# Reshaping a minibinder for the RteC protein

The target was the RteC protein from Bacteroidales, possibly just one domain of it.

Target sequence: MFLQKTLAIINAELNLLDLRIKHPEPFQQQKERTSISPLYLTTETYLVEIMEIVSGLFLSKRIVTHTGAESPLTEIGRAFEHLFNIKLGDIHKKHESVISRKPSKVTEFLDTLRKAITKESKNKGYL

The starting binder, a 65-residue minibinder: MIESIKTIEERVEEAAKGPKDAKKNNALSDAIQELLAEAERQGAPPETLAEIDRLDMKAFEIAAQ

Predicted starting complex, target first:
């Protein structure tokens, strides 16, 4: 009787200690939360599709650093690696691969995104 | 598991011959990036890292075609 209650308390304390070890300060700034995004790509997503977005954002000249300067291509690419938990490898080479594709391919995924937005707009009666 | 450069090259060549497959292409890209990370940890020479990067570019371009 008393022994079972004591074991239950000890087990509860061990579970709390285990949580503290695995999450030593769950309410502190955790590097995991600031450095690991909860977003992932589906297995149907090609990296070239992400690079189209990266390339488009770079070429738009709309992305700046905290100083207000135009962002380098690599900074945009590395931000997308973080956002989706992916590795793009050599971002400059992949940017060139994107823009050198034949005309039917050069913006294929961006066109898919445009069509998705337009379709939703039509479905809701705005178009 | 970390695959060898030879095994990766064979997978890239087979992927280039077959139909596009996003799941297969993504798995291949992941395997190449794991190999690259391991080669970097081991201090592989620059020419080895460049060969792994070449394979990564080939896998990327299969999807880009």
């Amino acid at each position: 009787m008393f022994l079972q209650k004591t074991l239950a308390i000890i087990n509860a304390e061990l579970n709390l200690l285990d949580l503290r070890i695995k999450h030593p300060e769950p309410f502190q700034q955790q590097k995991e939360r600031t450095s690991i995004s909860p977003l992932y790509l589906t297995t149907e997503t090609y990296l070239v599709e992400i690079m189209e977005i990266v390339s488009g954002l770079f070429l738009s000249k709309r992305i700046v650093t905290h100083t207000g300067a135009e962002s380098p291509l690599t900074e945009i690419g590395r931000a997308f690696e973080h956002l989706f938990n992916i590795k793009l490898g050599d971002i400059h080479k992949k940017h060139e691969s994107v823009i050198s594709r034949k005309p039917s391919k050069v913006t294929e995924f961006l066109d898919t995104l445009r069509k998705a937005i337009t379709k939703e707009s039509k479905n809701k009666g705005y178009l | 598991m970390i695959e060898s450069i030879k095994t990766i090259e064979e997978r890239v060549e087979e992927a280039a011959k077959g139909p596009k497959d996003a799941k297969k292409n993504n798995a291949l890209s992941d395997a190449i990036q794991e190999l690259l990370a391991e080669a970097e940890r081991q201090g592989a020479p620059p020419e080895t890292l460049a060969e792994i990067d070449r394979l990564d570019m080939k896998a990327f371009e299969i999807a880009a075609q």

The site had two sides. One ran from the target's Thr42 through Tyr46 in a loop, then into a helix bearing Leu47, Val48 and Met51. The other, from Lys87 to Lys105, was rich in positive charge. The binder approached mainly with its second and third helices.

All structures and binding outcomes here were predicted by computer, not measured. Each trial made several swaps in the reference, the best design up to that point.

## Trial 1: alanine 22 to aspartate, aspartate 53 to serine, phenylalanine 60 to isoleucine, glutamate 61 to glutamine

Were the binder to take on these swaps, the predicted result would be a large loss of binding. No reliable pose emerged, so the starting design remained the reference. Its Phe60 had nestled against the target's Leu47, Val48, Met51, Lys94 and Ser97. Isoleucine may have covered that patch poorly, though any of the swaps could have contributed.

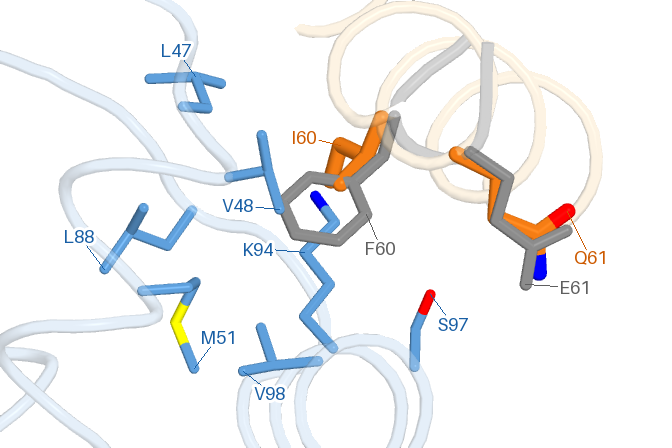
Binder Ile60 and Gln61 on the earlier pose near the target's Leu47, Val48 and Ser97, with old side chains gray, new ones orange and target residues blue. The close-ups each come from a single predicted structure, whose polar contacts are dashed; a bond that most other predictions lack is treated as absent in the text.

## Trial 2: alanine 22 to valine, methionine 57 to aspartate

This pair: a much worse predicted binder. Val22 still lay against the target's Glu44 and Tyr46, but the backbone hydrogen bond to Tyr46 disappeared, as did the binder's Asn26 bond to the target's Thr43. Asp57 gave up methionine's packing against the target's Lys94. New salt bridges, from Asp57 to the target's Lys93 and Lys23 to its Glu44, apparently could not compensate.

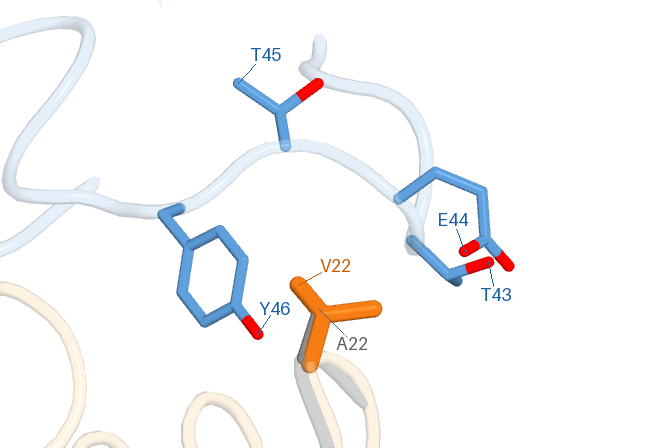
Binder Val22 by the target's Glu44 and Tyr46, with the old binder overlaid on the new pose.

## Trial 3: phenylalanine 60 to leucine, glutamine 65 to methionine

The takeaway for these swaps: predicted binding deteriorated sharply. The model could not place the binder with confidence. Gln65 had only grazed the target's Lys105, making Phe60 the likelier cause. Leucine is hydrophobic too, but lacks the ring's broad, flat face.

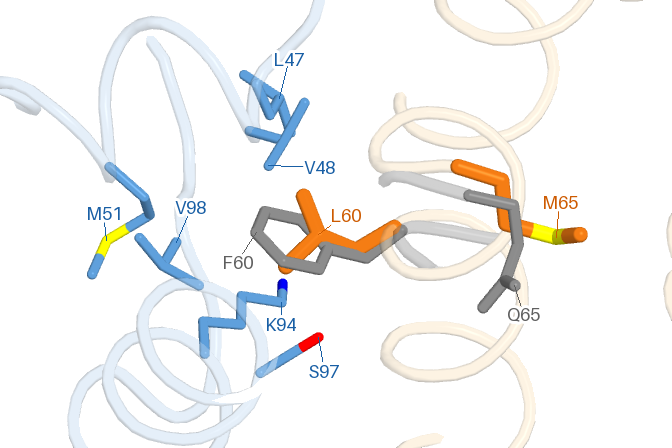
Binder Leu60 and Met65 on the earlier pose, with the target's Val48, Met51 and Ser97.

## Trial 4: alanine 22 to leucine, aspartate 53 to glycine

With these swaps, the expected result was a large loss of binding. Leu22 reached the target's Thr43 but lost the backbone bond to its Tyr46. The binder shifted, and its Asn25 left that tyrosine, possibly pushed off by the added bulk. Gly53 also gave up the salt bridge to the target's Lys93.

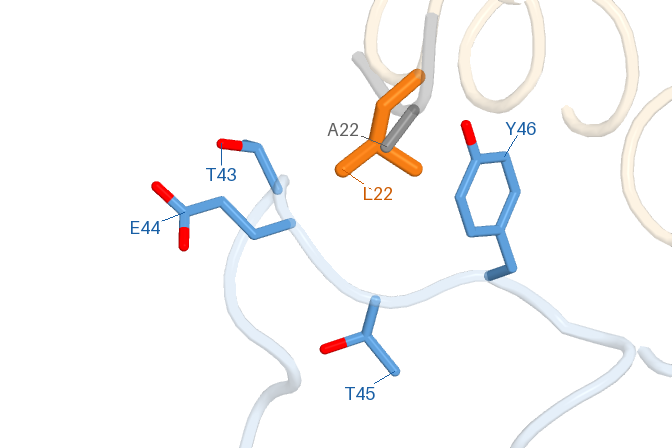
Binder Leu22 beside the target's Thr43, Glu44 and Tyr46.

## Trial 5: lysine 23 to alanine, asparagine 25 to leucine

These two swaps: a better predicted binder, and the new reference. Ala23 lost lysine's packing against the target's Thr43 but kept the backbone-to-backbone hydrogen bond, which needs no long side chain. Leu25 replaced a polar amide against the target's Tyr46, plausibly suiting the aromatic ring better. The pair came out ahead despite losing the binder's Ala22 backbone bond to that tyrosine.

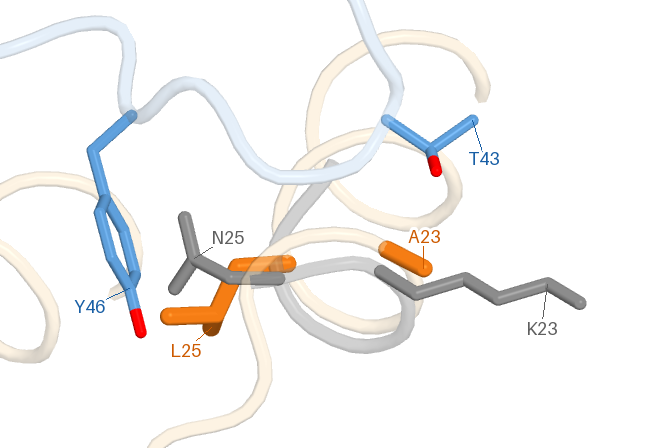
Binder Ala23 and Leu25 beside the target's Thr43 and Tyr46.

## Trial 6: alanine 22 to leucine, alanine 23 to leucine, methionine 57 to isoleucine, phenylalanine 60 to alanine

Here was the takeaway: modelled binding fell steeply. No dependable pose was found. The leucines added bulk beside the target's Thr43 to Tyr46 loop, while Ala60 removed the ring and Ile57 shortened the side chain that had rested on the target's Lys93 and Lys94.

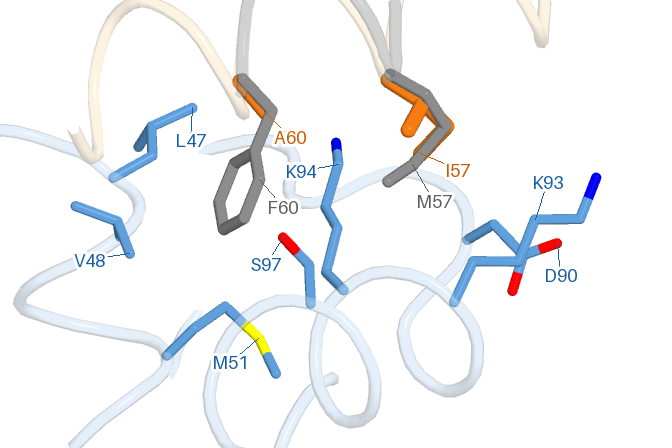
Binder Ala60 and Ile57 on the earlier pose, near the target's Val48, Lys93 and Lys94.

## Trial 7: aspartate 56 to threonine, alanine 63 to glycine

Were the binder to adopt this pair, predicted binding would drop heavily. Asp56 had formed a salt bridge with the target's Lys94, which neutral threonine only brushed. Gly63 largely lost touch with the target's Tyr46. The pose moved, and the binder's Ala22 and Ala64 gained backbone bonds to the target's Tyr46 and Arg101, respectively, but these did not rescue it.

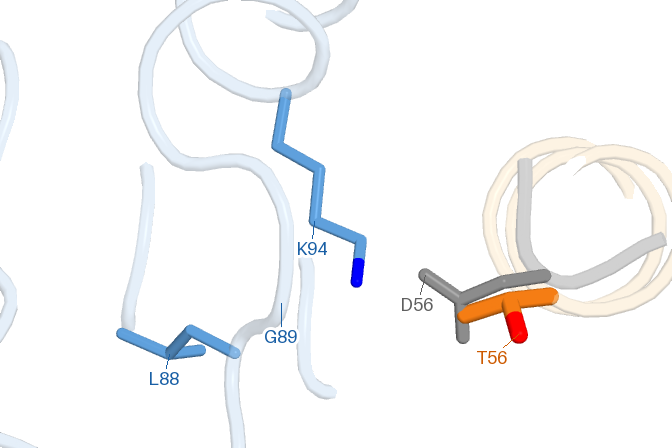
Binder Thr56 near the target's Gly89 and Lys94.

## Trial 8: alanine 23 to serine, glutamine 33 to arginine, aspartate 53 to serine, glutamate 61 to aspartate

This set: a worse predicted binder. In a shifted pose, Ser23 kept its backbone bond, while Arg33 hydrogen-bonded to the backbone of the target's Lys87 and Asp61 to its Ser97. However, Arg33 put positive charge near the target's Lys94, and Ser53 lost the bridge to its Lys93. Those charge changes may have outweighed the new bonds.

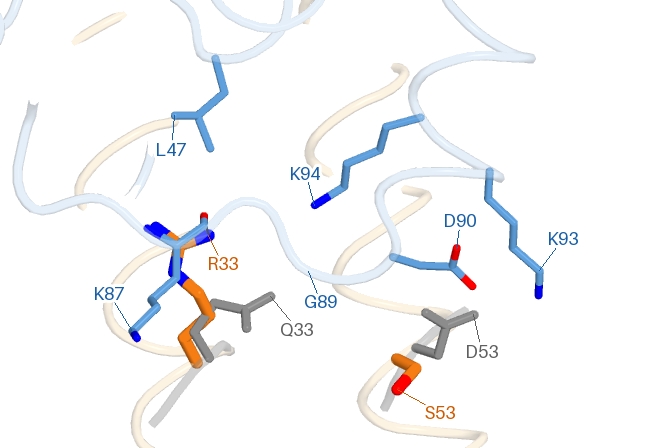
Binder Arg33 and Ser53 with the target's Lys87, Lys93 and Lys94.

## Trial 9: leucine 25 to isoleucine, methionine 57 to tryptophan, phenylalanine 60 to aspartate, glutamate 61 to serine

The takeaway for this group: computed binding deteriorated badly. The binder had no trustworthy placement. Asp60 would put a charge against the target's hydrophobic Leu47, Val48 and Met51, which is usually costly, and bulky Trp57 may have crowded the target's lysines.

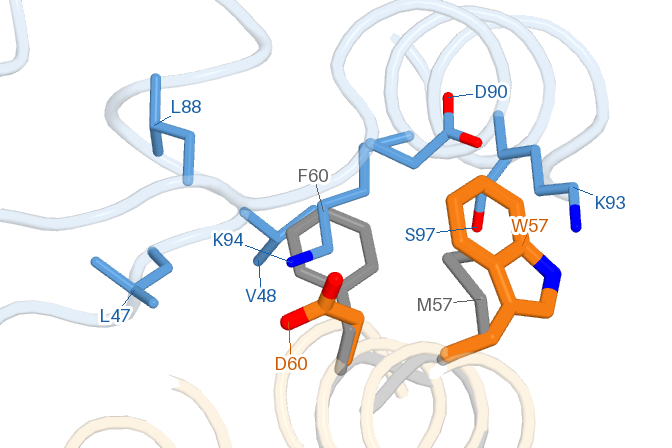
Binder Asp60 and Trp57 on the earlier pose, near the target's Leu47, Lys93 and Lys94.

## Trial 10: serine 29 to histidine, glutamine 33 to aspartate, lysine 58 to isoleucine, alanine 63 to glycine

With these swaps, the predicted result was an improvement in binding, and all four entered the reference. His29 packed against the target's Leu47, which serine had hardly reached. Asp33 stayed against the target's Lys87, where negative charge plausibly helped, although no salt bridge appeared. Ile58 made no lasting contact.

Gly63 again loosened contact with the target's Tyr46, and the Ala22 and Ala64 backbone bonds from trial 7 reappeared. That hinted that Thr56 had been the problem there. No single swap could be credited here.

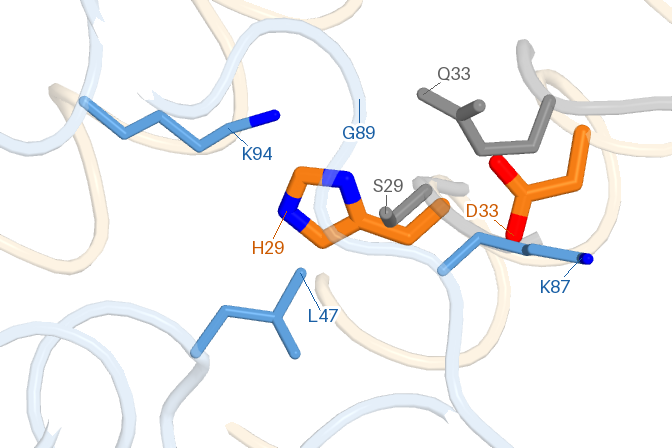
Binder Asp33 and His29 beside the target's Lys87 and Leu47.

## Trial 11: lysine 20 to tryptophan, alanine 22 to lysine, alanine 23 to glutamine, histidine 29 to isoleucine

This combination: a far worse predicted binder. Its pose was uncertain. In the reference, Lys20 and Ala22 both lay against the target's Tyr46, and Ala23 bonded to its Thr43. Enlarging all three may have prevented that close approach.

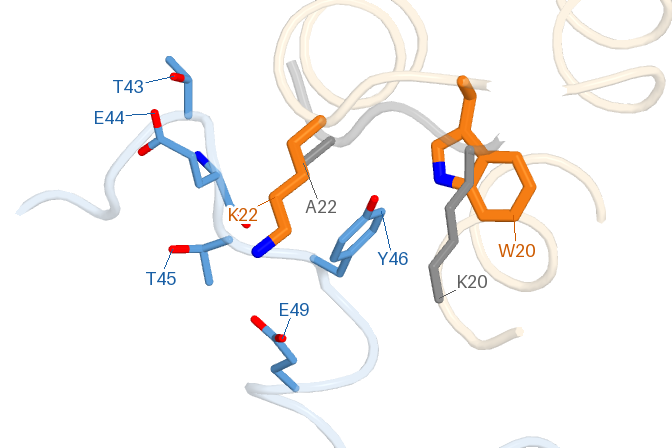
Binder Lys22 and Trp20 on the earlier pose, beside the target's Glu44 and Tyr46.

## Trial 12: aspartate 30 to arginine, glutamate 61 to aspartate

The takeaway here: predicted binding held about steady, and the reference stayed. Binder position 30 had no stable target contact with either charge. Asp61 preserved the hydrogen bond that glutamate now made to the target's Ser97. The binder's Ala64 lost its bond to the target's Arg101 at no evident net cost.

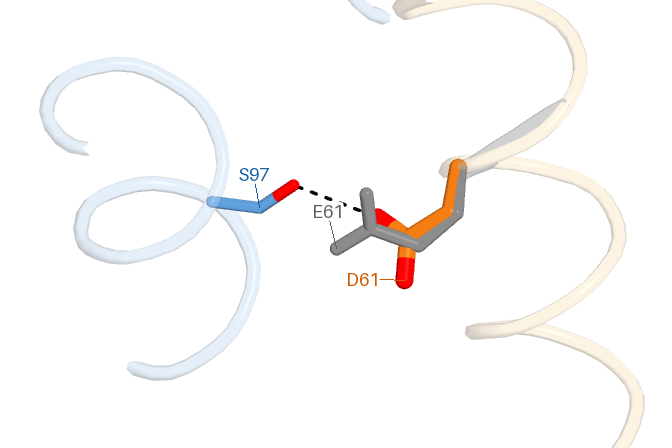
Binder Asp61 by the target's Ser97, with the old binder overlaid on the new pose.

## Trial 13: lysine 20 to tyrosine, histidine 29 to tryptophan

Were the binder to carry these aromatics, a large loss of binding would be expected. Trp29 reached the target's Tyr46 as well as its Leu47, but Tyr20 scarcely met the tyrosine that lysine had leaned on. The binder moved and lost its Ala22 backbone bond, perhaps because the larger rings did not fit.

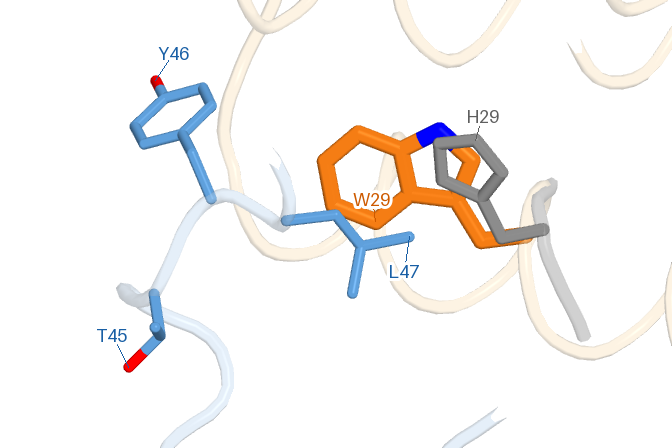
Binder Trp29 beside the target's Tyr46 and Leu47.

## Trial 14: lysine 20 to threonine, aspartate 56 to glycine, phenylalanine 60 to valine, alanine 64 to valine

These four swaps: a much weaker binder by prediction. No convincing pose remained. The binder had lost both its Phe60 ring and the acid that paired with the target's Lys94, so the effects could not be separated.

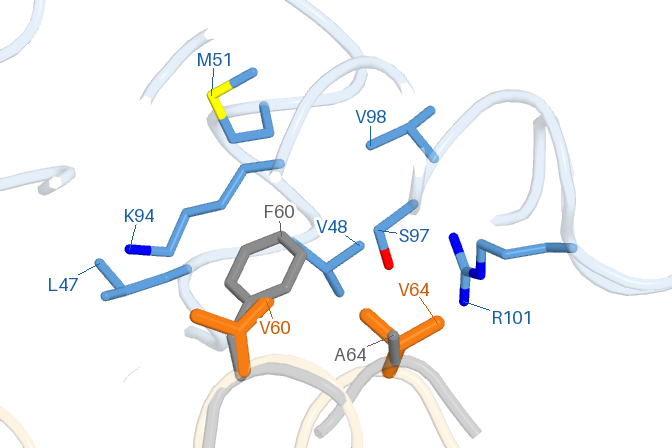
Binder Val60 and Val64 on the earlier pose, near the target's Val48, Ser97 and Arg101.

## Trial 15: glutamate 9 to arginine, glutamate 40 to lysine

The takeaway for these charge reversals: modelled binding was essentially unchanged, so neither was kept. Neither binder position had steady contact with the target before or after. The pose shifted, for reasons the contacts did not reveal.

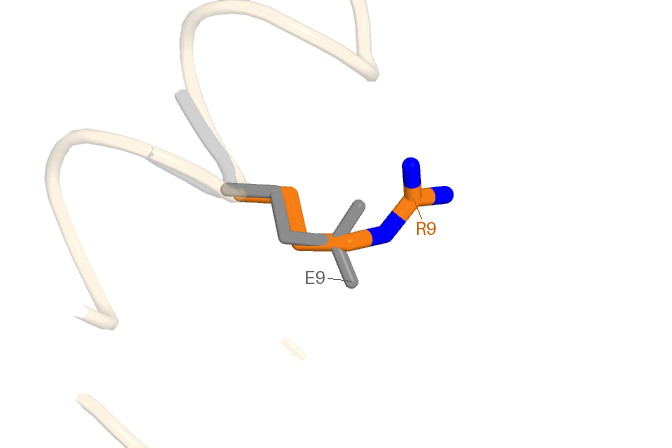
Binder Arg9 in place of glutamate, with no target residue close enough to draw.

## Trial 16: lysine 20 to leucine, alanine 64 to isoleucine

With this pair, the predicted result was a large loss of binding. Leu20 still rested on the target's Tyr46 and removed a positive charge near its Lys105. Ile64 touched the target's Val48, Ser97 and Arg101, but lost alanine's backbone bond to Arg101. That bond had seemed dispensable in trial 12, so the contacts did not fully explain the drop.

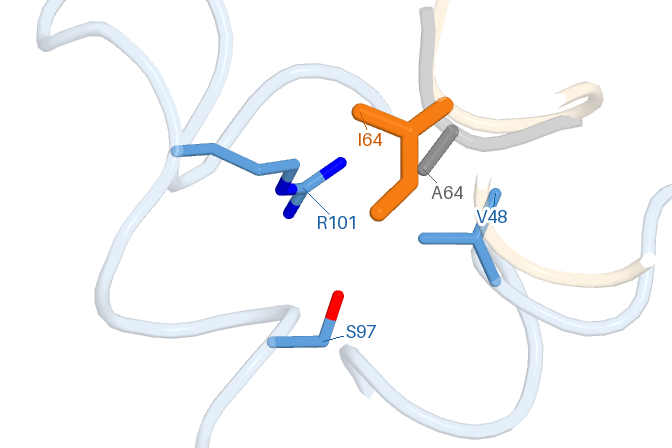
Binder Ile64 by the target's Val48, Ser97 and Arg101, with the old binder overlaid on the new pose.

## Trial 17: aspartate 21 to leucine, alanine 22 to methionine, phenylalanine 60 to methionine, alanine 64 to glutamine

This quartet: a far worse computed binder. The model settled on no reliable pose. Flexible Met60 may have been a poor substitute for the rigid ring, while Met22 and Gln64 enlarged alanines that had sat against the target's Tyr46 and Val48, respectively.

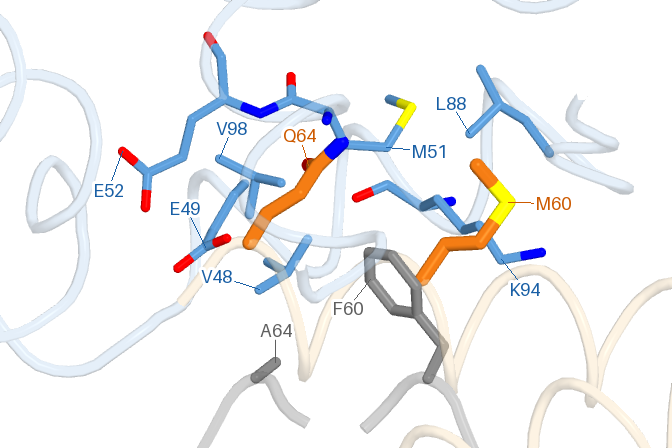
Binder Met60 and Gln64 on the earlier pose, near the target's Val48, Met51 and Lys94.

## Trial 18: lysine 20 to leucine, alanine 22 to tyrosine, leucine 25 to methionine, glutamate 61 to arginine

The takeaway for this set: predicted binding deteriorated greatly. The binder could not be confidently positioned. Three swaps altered residues resting on the target's Tyr46, with Tyr22 adding the most bulk. Arg61 replaced the acid bonded to the target's Ser97 with a positive charge, on an already basic surface.

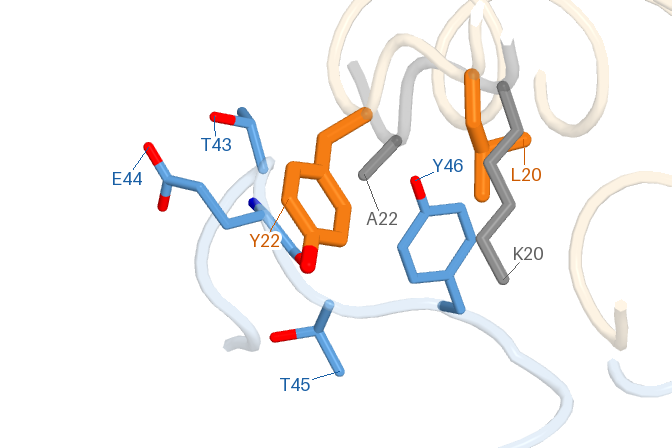
Binder Tyr22 and Leu20 on the earlier pose, beside the target's Glu44 and Tyr46.

## The final design

The best design came from trial 10 and carried Ala23, Leu25, His29, Asp33, Ile58 and Gly63. It was predicted to bind far better than the start, with a confidently modelled interface.

Final sequence: MIESIKTIEERVEEAAKGPKDAAKLNALHDAIDELLAEAERQGAPPETLAEIDRLDMIAFEIGAQ

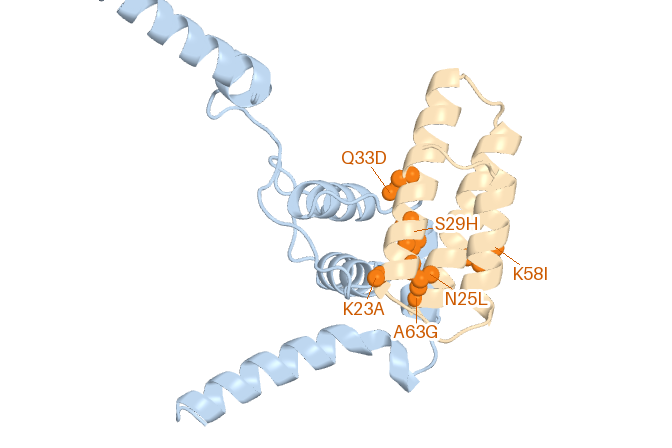
The final complex, with the target pale blue, the binder pale orange and side chains that differ from the start as orange spheres.

## What this target wants from a binder

The predictions favored phenylalanine at binder position 60, against the target's Leu47, Val48 and Met51. Every variant without it lacked a reliable pose, although each also carried other swaps.

Along the target's Thr43 to Leu47 stretch, they favored a close fit: small Ala22 and Ala23, backbone hydrogen bonds including those accepted or donated by Asn26's side chain, and packing from Lys20, Leu25 and His29. Every variant that enlarged Ala22 or replaced Lys20 fared much worse, as did those that enlarged Ala64 beside the target's Val48.

Facing the target's lysines, the favored binder had Asp53 and Asp56 for salt bridges, Met57 for packing and Asp33 beside the target's Lys87. Either acid served at position 61, opposite the target's Ser97. The predictions argued against removing those salt bridges, adding positive charge near the target's lysines, or adding bulk merely to gain contacts.